User: The target is the sulfurtransferase complex subunit TusB, from Archaea, and its sequence, which may be one domain of the protein, is: MKTILFLNKLDPQAISLAEALREKGEEVDAVLIQDAVYLALRGGRYSADVERAVENGVRFYLLENDVEKRGIRHKLTADPELVDYDALVELLLREDRRVLNL
The binder is a nanobody, numbered straight through from its first residue, and its starting sequence is: QVQLVETGGGLVQAGGSLRLSCAASGSNFKILVVGWFRQAPGKEREFVATIIVVEDVTYYADSVKGRFTISRDNGKNMVYLQMHSLKPEDTAIYYCAALIQGLGLGPEVTLYWGQGTQVTVSS

Backbone model:
Amino acid sequence: MKTILFLNKLDPQAISLAEALREKGEEVDAVLIQDAVYLALRGGRYSADVERAVENGVRFYLLENDVEKRGIRHKLTADPELVDYDALVELLLREDRRVLNL
Amino acid sequence: QVQLVETGGGLVQAGGSLRLSCAASGSNFKILVVGWFRQAPGKEREFVATIIVVEDVTYYADSVKGRFTISRDNGKNMVYLQMHSLKPEDTAIYYCAALIQGLGLGPEVTLYWGQGTQVTVSS
Repeated sequence: MKTILFLNKLDPQAISLAEALREKGEEVDAVLIQDAVYLALRGGRYSADVERAVENGVRFYLLENDVEKRGIRHKLTADPELVDYDALVELLLREDRRVLNL
Repeated sequence: QVQLVETGGGLVQAGGSLRLSCAASGSNFKILVVGWFRQAPGKEREFVATIIVVEDVTYYADSVKGRFTISRDNGKNMVYLQMHSLKPEDTAIYYCAALIQGLGLGPEVTLYWGQGTQVTVSS
């Protein structure tokens, strides 16, 4: 199963879900927009959780505009992929995976 | 079930205008992302314009910026692509696509595509 977790809020429970899906053998992409990008803030409250999720095979995509607006581009942990609106649409509109809106 | 149906295509002279419509049938859903794509003969399908609803953002391919406008009428579940200053290279089948979440049906989201509408721009 290939699953995208689409998240627009600072909700660390999405990380727990991502890891649970990985444990079941799913491919998991976490797509973060708006305040959810703060999950990946280096040294932040949830950075250890994001780092662990990446070690477990979760891939993180953050909307570049939201990262830039918040001034955290150079403060992200775990080297997530930054995407523009084109790439965001391509990720969300792929037919070979399910999308969960969290 | 949701269905997307495009209308408004046709033949138009270069420099002309057309307005495409995409009707989303059904009830008790929300649209997360909706967009227009196009495919010319012998080419890959390409992105044209999108509304990312939660970001309240419209975004356009460079080739159509300033000429096309995407908009939505939430009360009628209609999405529009207003096209101005049409060029022969805009000739394509135009598709509407949307990510839609059913209200009360949990977090899962479904991708829907319309059947497409032909736009032909003559010189």

Expert: Everything said here about structure and binding is computed from structure-based predictions; none of it is measured.

User: Begin with the binder's CDR2. Is the predicted effect on affinity of E to I at position 55 positive, negative or null?

Expert: Null, by prediction, so the working design keeps E55. That glutamate touches the target's I33 and L63, but its negative charge lies close to the target's D66. I55 removes the like charge and touches Q34 and Y85 instead, while the backbone hydrogen bond from the binder's V54 to Q34 disappears. Relief from repulsion may be offset by the contacts given up.

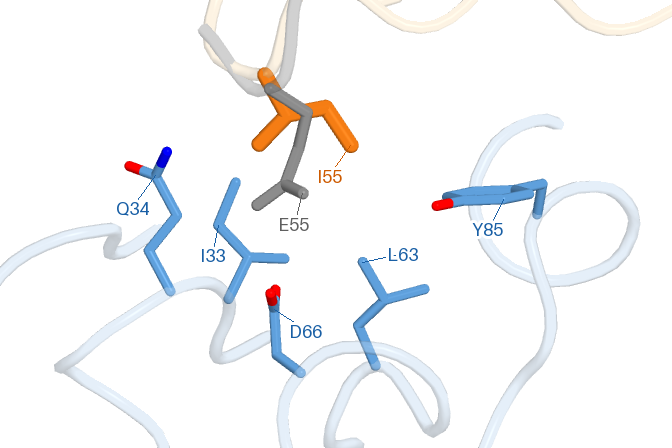
Close-up of E to I at position 55, with the old side chain in gray, the new one in orange and the target's I33, Q34, L63, D66 and Y85 in blue. Throughout, dashed lines are the polar contacts of just the one model drawn; only those that persist from model to model count as bonds in the text.

User: Would I to T at position 52, also in CDR2, be a step backward for this binder?

Expert: Yes, a large one: predicted binding is far worse, and I52 stays. I52 rests against the target's Y85. With T52 the model no longer settles on an arrangement it can trust, so there are no new contacts to interpret. A likely reason is that threonine is smaller and more polar than isoleucine, and so a weaker partner for a greasy surface.

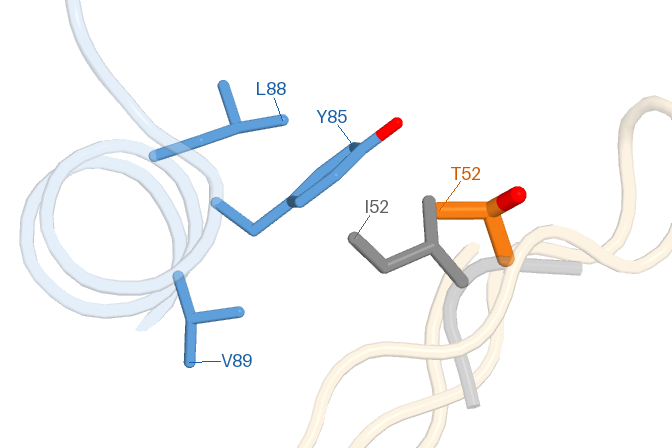
Close-up of I to T at position 52, with the target's Y85, L88 and V89.

User: I would like to ask whether V to K at position 57, in CDR2, is bad news for predicted binding.

Expert: It is bad news: the candidate is predicted to bind less well, and the working design keeps V57. Both side chains touch the target's Y85, so the contact itself survives. What changes is its character, as a compact hydrophobic group gives way to a long, charged one. That may cost more than it brings, since K57 shows no salt bridge in return.

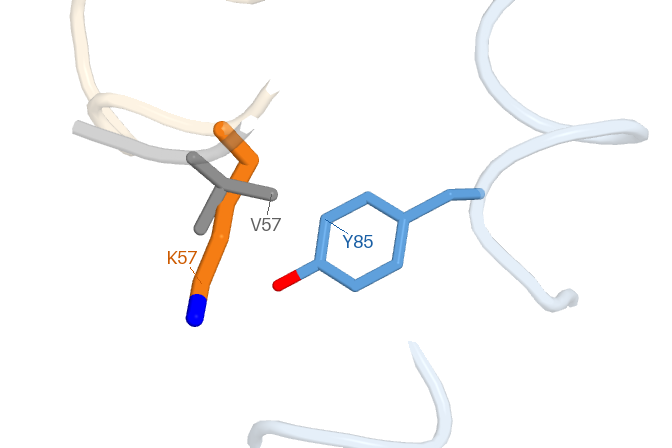
Close-up of V to K at position 57, with the target's Y85.

User: Moving to CDR3, is the predicted effect on affinity of L to Q at position 99 positive, negative or null?

Expert: Negative; the model ranks it below the working design, which keeps L99. The leucine packs against the target's L92 and L93. Q99 trades that for a side-chain hydrogen bond to the backbone of L92 and a contact with V99. The binder's V33 and I52 pick up contacts with leucines on the target, yet this doesn't rescue the candidate. Probably a polar side chain is a poor substitute for a hydrophobic one among leucines.

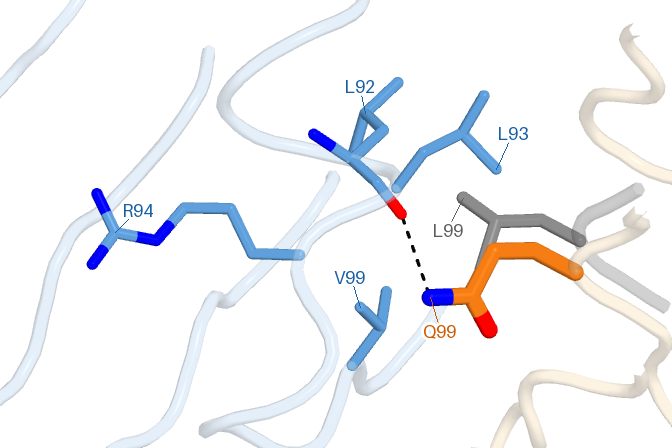
Close-up of L to Q at position 99, with the target's L92, L93, R94 and V99.

User: Would V to L at position 109, in CDR3, be a step backward?

Expert: No, more like standing still: predicted binding is about the same, and V109 stays. Either residue pairs backbone to backbone with the target's V99 and touches V99 and N101 with its side chain. The binder's E108 also gains a contact with R98. Since the main contacts are unchanged, a flat result is unsurprising.

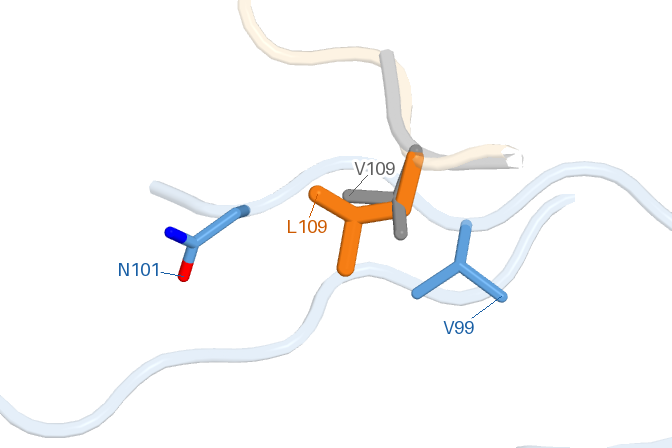
Close-up of V to L at position 109, with the target's V99 and N101.

User: Back to position 55. Is E to L there bad news for predicted binding?

Expert: No, it's good news. The candidate is predicted to bind better, so L55 joins the working design. Like I55, it takes the negative charge away from the target's D66. Unlike I55, it keeps the contacts with I33 and L63 while adding Q34 and Y85. That broader hydrophobic contact may be what separates the two replacements. The binder's P107 also gains a contact with L102.

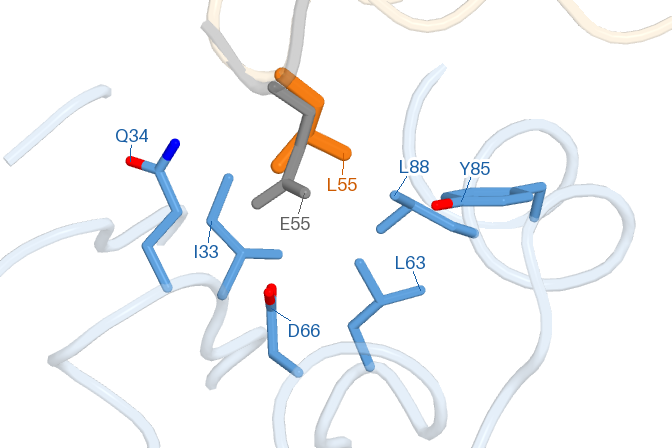
Close-up of E to L at position 55, with the target's I33, Q34, L63, D66, Y85 and L88.

User: With L55 in place, is the predicted effect on affinity of L to M at position 111, in CDR3, positive, negative or null?

Expert: Negative, according to the model, so L111 stays. The leucine touches the target's L93 and E95, and M111 keeps only L93. Both side chains are hydrophobic, and one lost contact is thin evidence for a plain drop; the contacts leave the cause open.

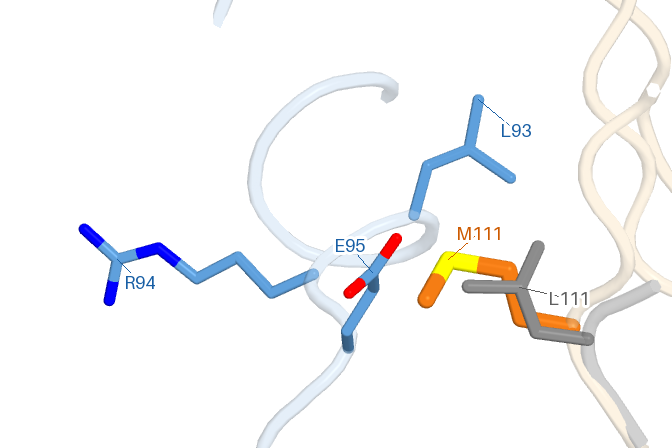
Close-up of L to M at position 111, with the target's L93, R94 and E95.

User: Would V to R at position 57 be a step backward?

Expert: Yes, predicted binding worsens, and V57 is retained. R57 loses the contact with the target's Y85 and brings its positive charge close to K69, which is also positive. Repulsion between like charges, along with the lost hydrophobic contact, is a reasonable explanation.

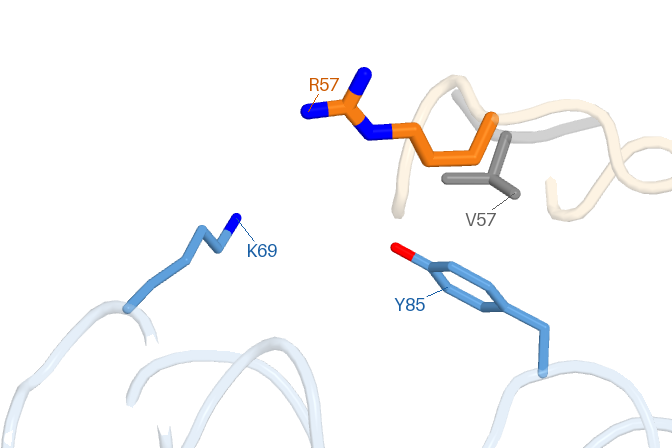
Close-up of V to R at position 57, with the target's K69 and Y85.

User: Is V to H at position 54, in CDR2, bad news for predicted binding?

Expert: Very bad news: the candidate is predicted to be far worse, and V54 stays. In the working design, V54 packs against the target's F6, and its backbone hydrogen-bonds to Q34. H54 keeps only a marginal contact with Q34. Other contacts go too: the salt bridge from the binder's R45 to E95, I52 against V89, and L55 against L63. L111 gains R94, a small return. The more polar histidine is probably less at home beside F6.

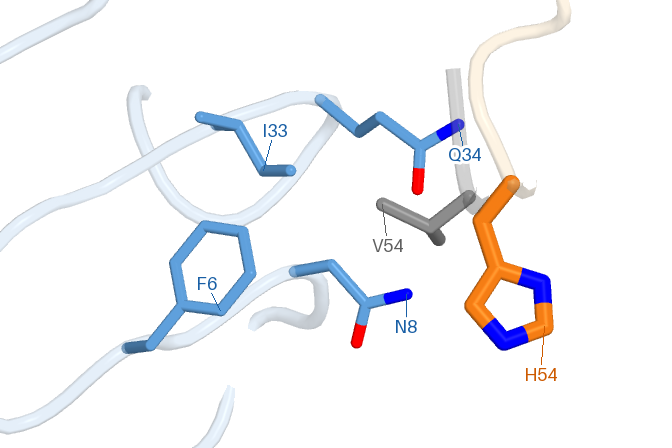
Close-up of V to H at position 54, with the target's F6, N8, I33 and Q34.

User: Is the predicted effect on affinity of Y to N at position 59, at the end of CDR2, positive, negative or null?

Expert: Positive. The model ranks it above the working design, so N59 is carried forward alongside L55. Y59 lies against the target's Y85 and D86. N59 gives up that broad contact and hydrogen-bonds with D86 instead, while the binder's P107 loses its contact with L102. A small polar side chain may simply suit the charged D86 better than a large aromatic one.

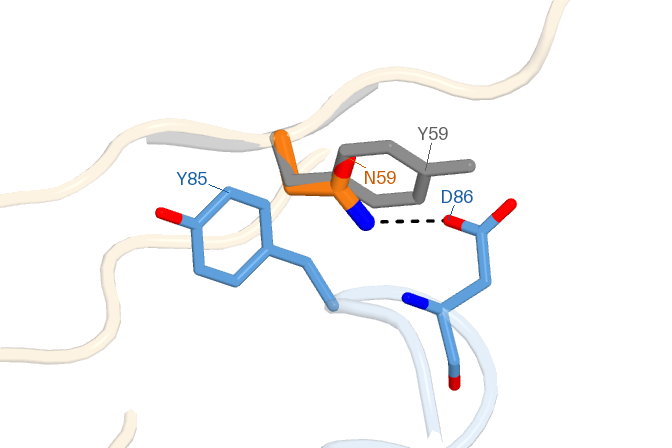
Close-up of Y to N at position 59, with the target's Y85 and D86.

User: Would L to Q at position 32, in CDR1, be a step backward?

Expert: Yes, binding is predicted to worsen, and L32 stays. The leucine packs against the target's N101, whereas Q32 has only a slight contact there. Glutamine could in principle hydrogen-bond with N101, but none is predicted, so packing seems to be lost without a polar replacement. A regained backbone hydrogen bond from V54 to Q34 doesn't make up the difference.

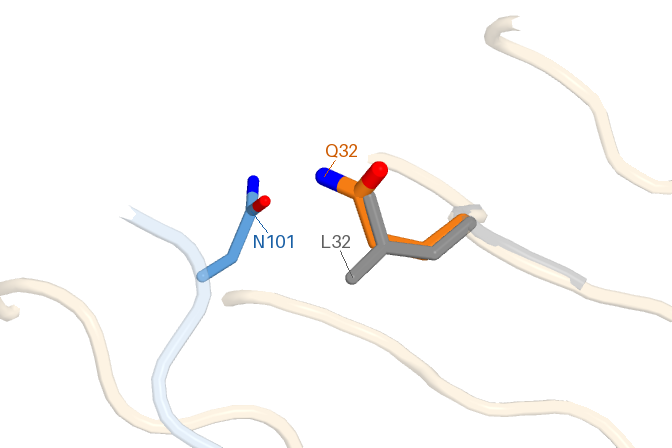
Close-up of L to Q at position 32, with the target's N101.

User: Is V to A at position 109 bad news for predicted binding?

Expert: No, it's good news: predicted binding improves, and A109 joins L55 and N59 in the working design. The backbone pairing with the target's V99 survives, as does the side-chain contact with it. Nearby, the binder's L99 gains V99 and P107 regains L102, though L111 loses E95. Perhaps the smaller side chain lets its neighbors sit better, which would also fit the lack of gain from the larger L109.

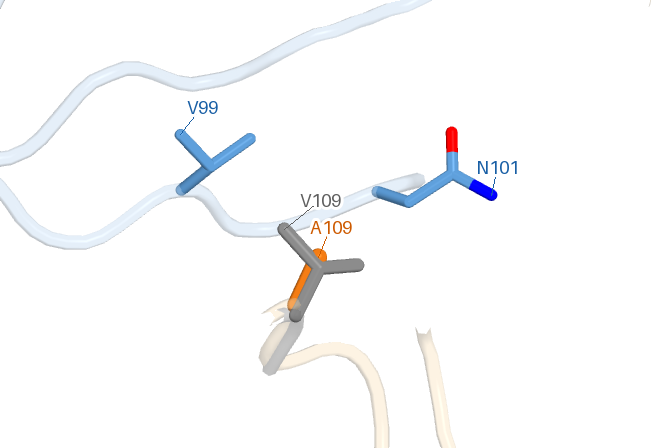
Close-up of V to A at position 109, with the target's V99 and N101.

User: Is the predicted effect on affinity of T to A at position 50, in CDR2, positive, negative or null?

Expert: Null; the model puts it level with the working design, which keeps T50. Both side chains touch the target's V89, and threonine's hydroxyl makes no listed hydrogen bond, so there may be little to lose. Elsewhere the changes are mixed: V33 gains L92 and L111 gains E95, while A109 loses its V99 side-chain contact and W113 its hydrogen bond to E95.

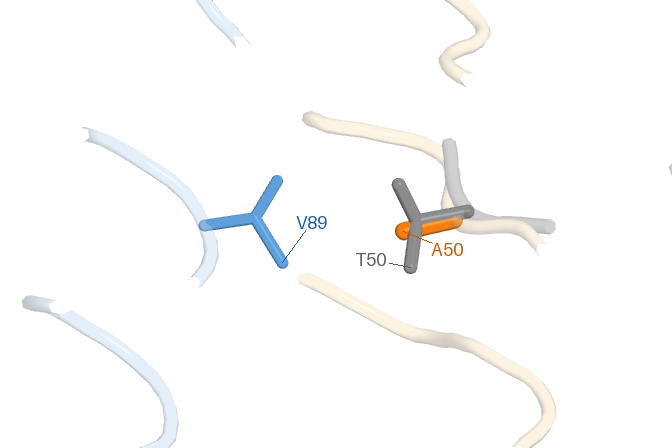
Close-up of T to A at position 50, with the target's V89.

User: Would L to Q at position 111 be a step backward?

Expert: No, it is predicted to stand still, and L111 remains. Q111 still touches the target's L93, adds R94, and its side chain hydrogen-bonds to the backbone of L92, R94 and R97. Against that, R45 loses its salt bridge with E95 and A109 its side-chain contact with V99. These gains and losses may roughly cancel.

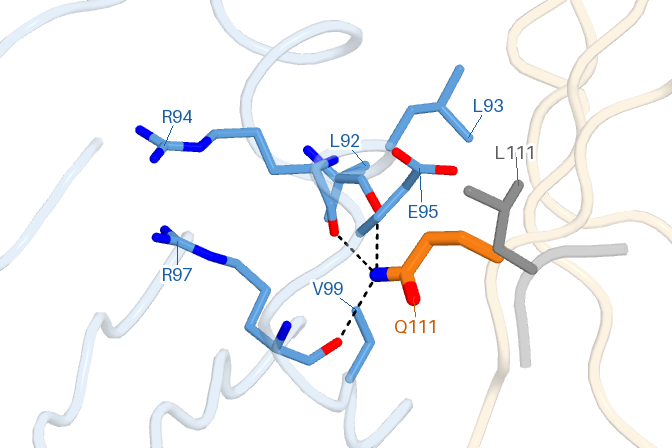
Close-up of L to Q at position 111, with the target's L92, L93, R94, E95, R97 and V99.

User: Is L to N at position 99 bad news for predicted binding?

Expert: Yes, seriously bad news: it is predicted to be far worse, so L99 stays. L99 now packs against the target's L92, L93 and V99. N99 replaces all of that with a side-chain hydrogen bond to the backbone of L92. As with Q99, one polar contact appears to be poor payment for lost hydrophobic packing. Q101 and P107 also lose contacts, with N101 and L102.

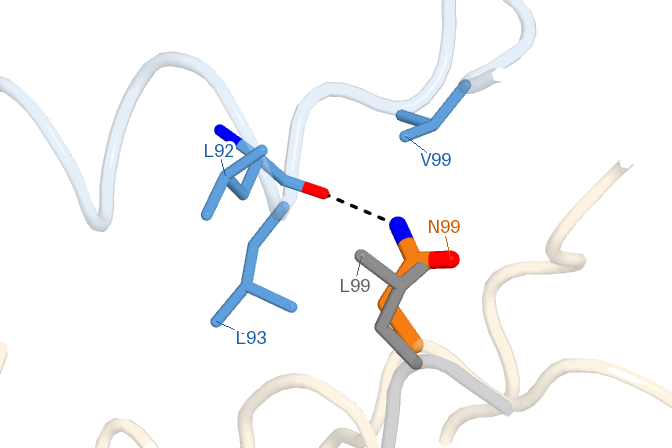
Close-up of L to N at position 99, with the target's L92, L93 and V99.

User: Is the predicted effect on affinity of I to M at position 52 positive, negative or null?

Expert: Negative, in the model's ranking, and I52 is kept. I52 touches the target's Y85 and V89. M52 holds V89 and reaches L88 and L92, but loses Y85. Since it remains hydrophobic and gains neighbors, polarity can't be the problem; losing Y85 may matter, though that is tentative.

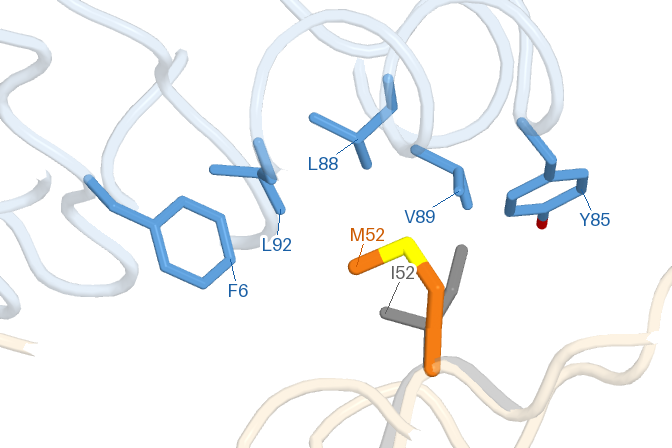
Close-up of I to M at position 52, with the target's F6, Y85, L88, V89 and L92.

User: Would L to A at position 99 be a step backward?

Expert: Yes, a large one: predicted binding is far worse, and L99 stays. A99 is hydrophobic but small, with only faint contact with the target's L92 and L93 and none with V99. New contacts from V33 and V54 don't compensate. Size, as well as hydrophobicity, seems to count here.

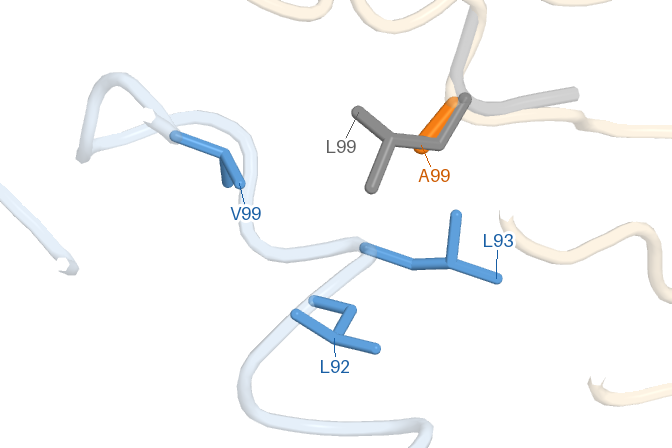
Close-up of L to A at position 99, with the target's L92, L93 and V99.

User: Is V to Y at position 57 bad news for predicted binding?

Expert: Yes, it's bad news; the candidate is predicted to be worse, and V57 stays. Y57 still touches the target's Y85, but the binder's I52 loses its own contact there. The bulkier side chain may disturb that neighbor, so an aromatic residue facing an aromatic one is no guaranteed gain.

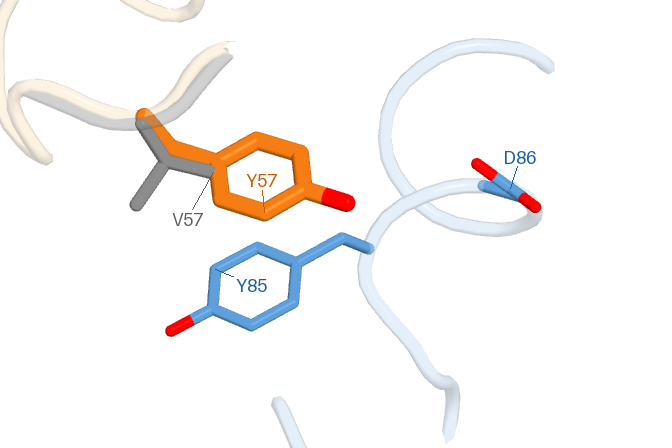
Close-up of V to Y at position 57, with the target's Y85 and D86.

User: Which design is the overall best, then, and what does this target want from a binder?

Expert: The best is the working design with L55, N59 and A109, predicted to bind far better than the start. Its sequence is: QVQLVETGGGLVQAGGSLRLSCAASGSNFKILVVGWFRQAPGKEREFVATIIVVLDVTNYADSVKGRFTISRDNGKNMVYLQMHSLKPEDTAIYYCAALIQGLGLGPEATLYWGQGTQVTVSS

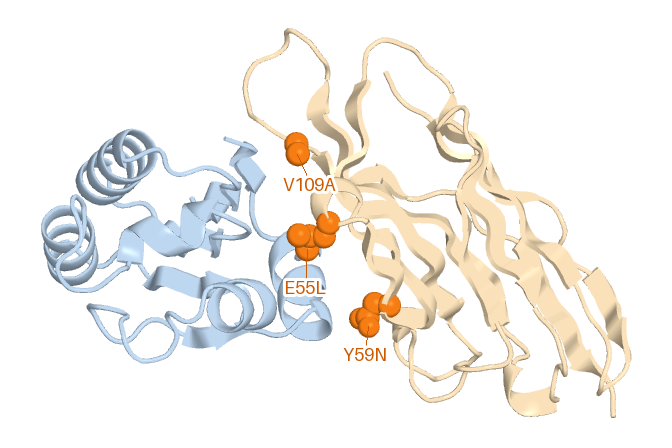
The whole final complex, with the target in pale blue, the binder in pale orange and the side chains that differ from the start as orange spheres.

The predictions favor a hydrophobic core. At position 99, facing the target's L92, L93 and V99, they favor leucine: glutamine, asparagine and alanine all lose ground. At 52, isoleucine beats both threonine and methionine beside Y85 and V89. At 57, compact valine outranks lysine, arginine and tyrosine. Valine at 54 and leucine at 32 also look valuable, though each rests on a single replacement.

Around that core, the needs differ. Position 55 favors leucine, near D66 but reaching I33, Q34, L63 and Y85; isoleucine's flat result shows that removing the charge isn't enough by itself. Position 59 favors asparagine, which can hydrogen-bond with D86. Position 109 favors small alanine, with backbone pairing to V99 kept in every version tried.

Some positions are more tolerant. Threonine and alanine rank alike at 50, as do leucine and glutamine at 111, although methionine at 111 does worse for reasons the contacts leave unclear.

What to avoid, on these predictions, is polar or undersized side chains against L92 and L93, positive charge near K69, and bulk at position 57. Negative charge near D66 is also suspect, less firmly. A new hydrogen bond is not a reliable substitute for lost hydrophobic packing.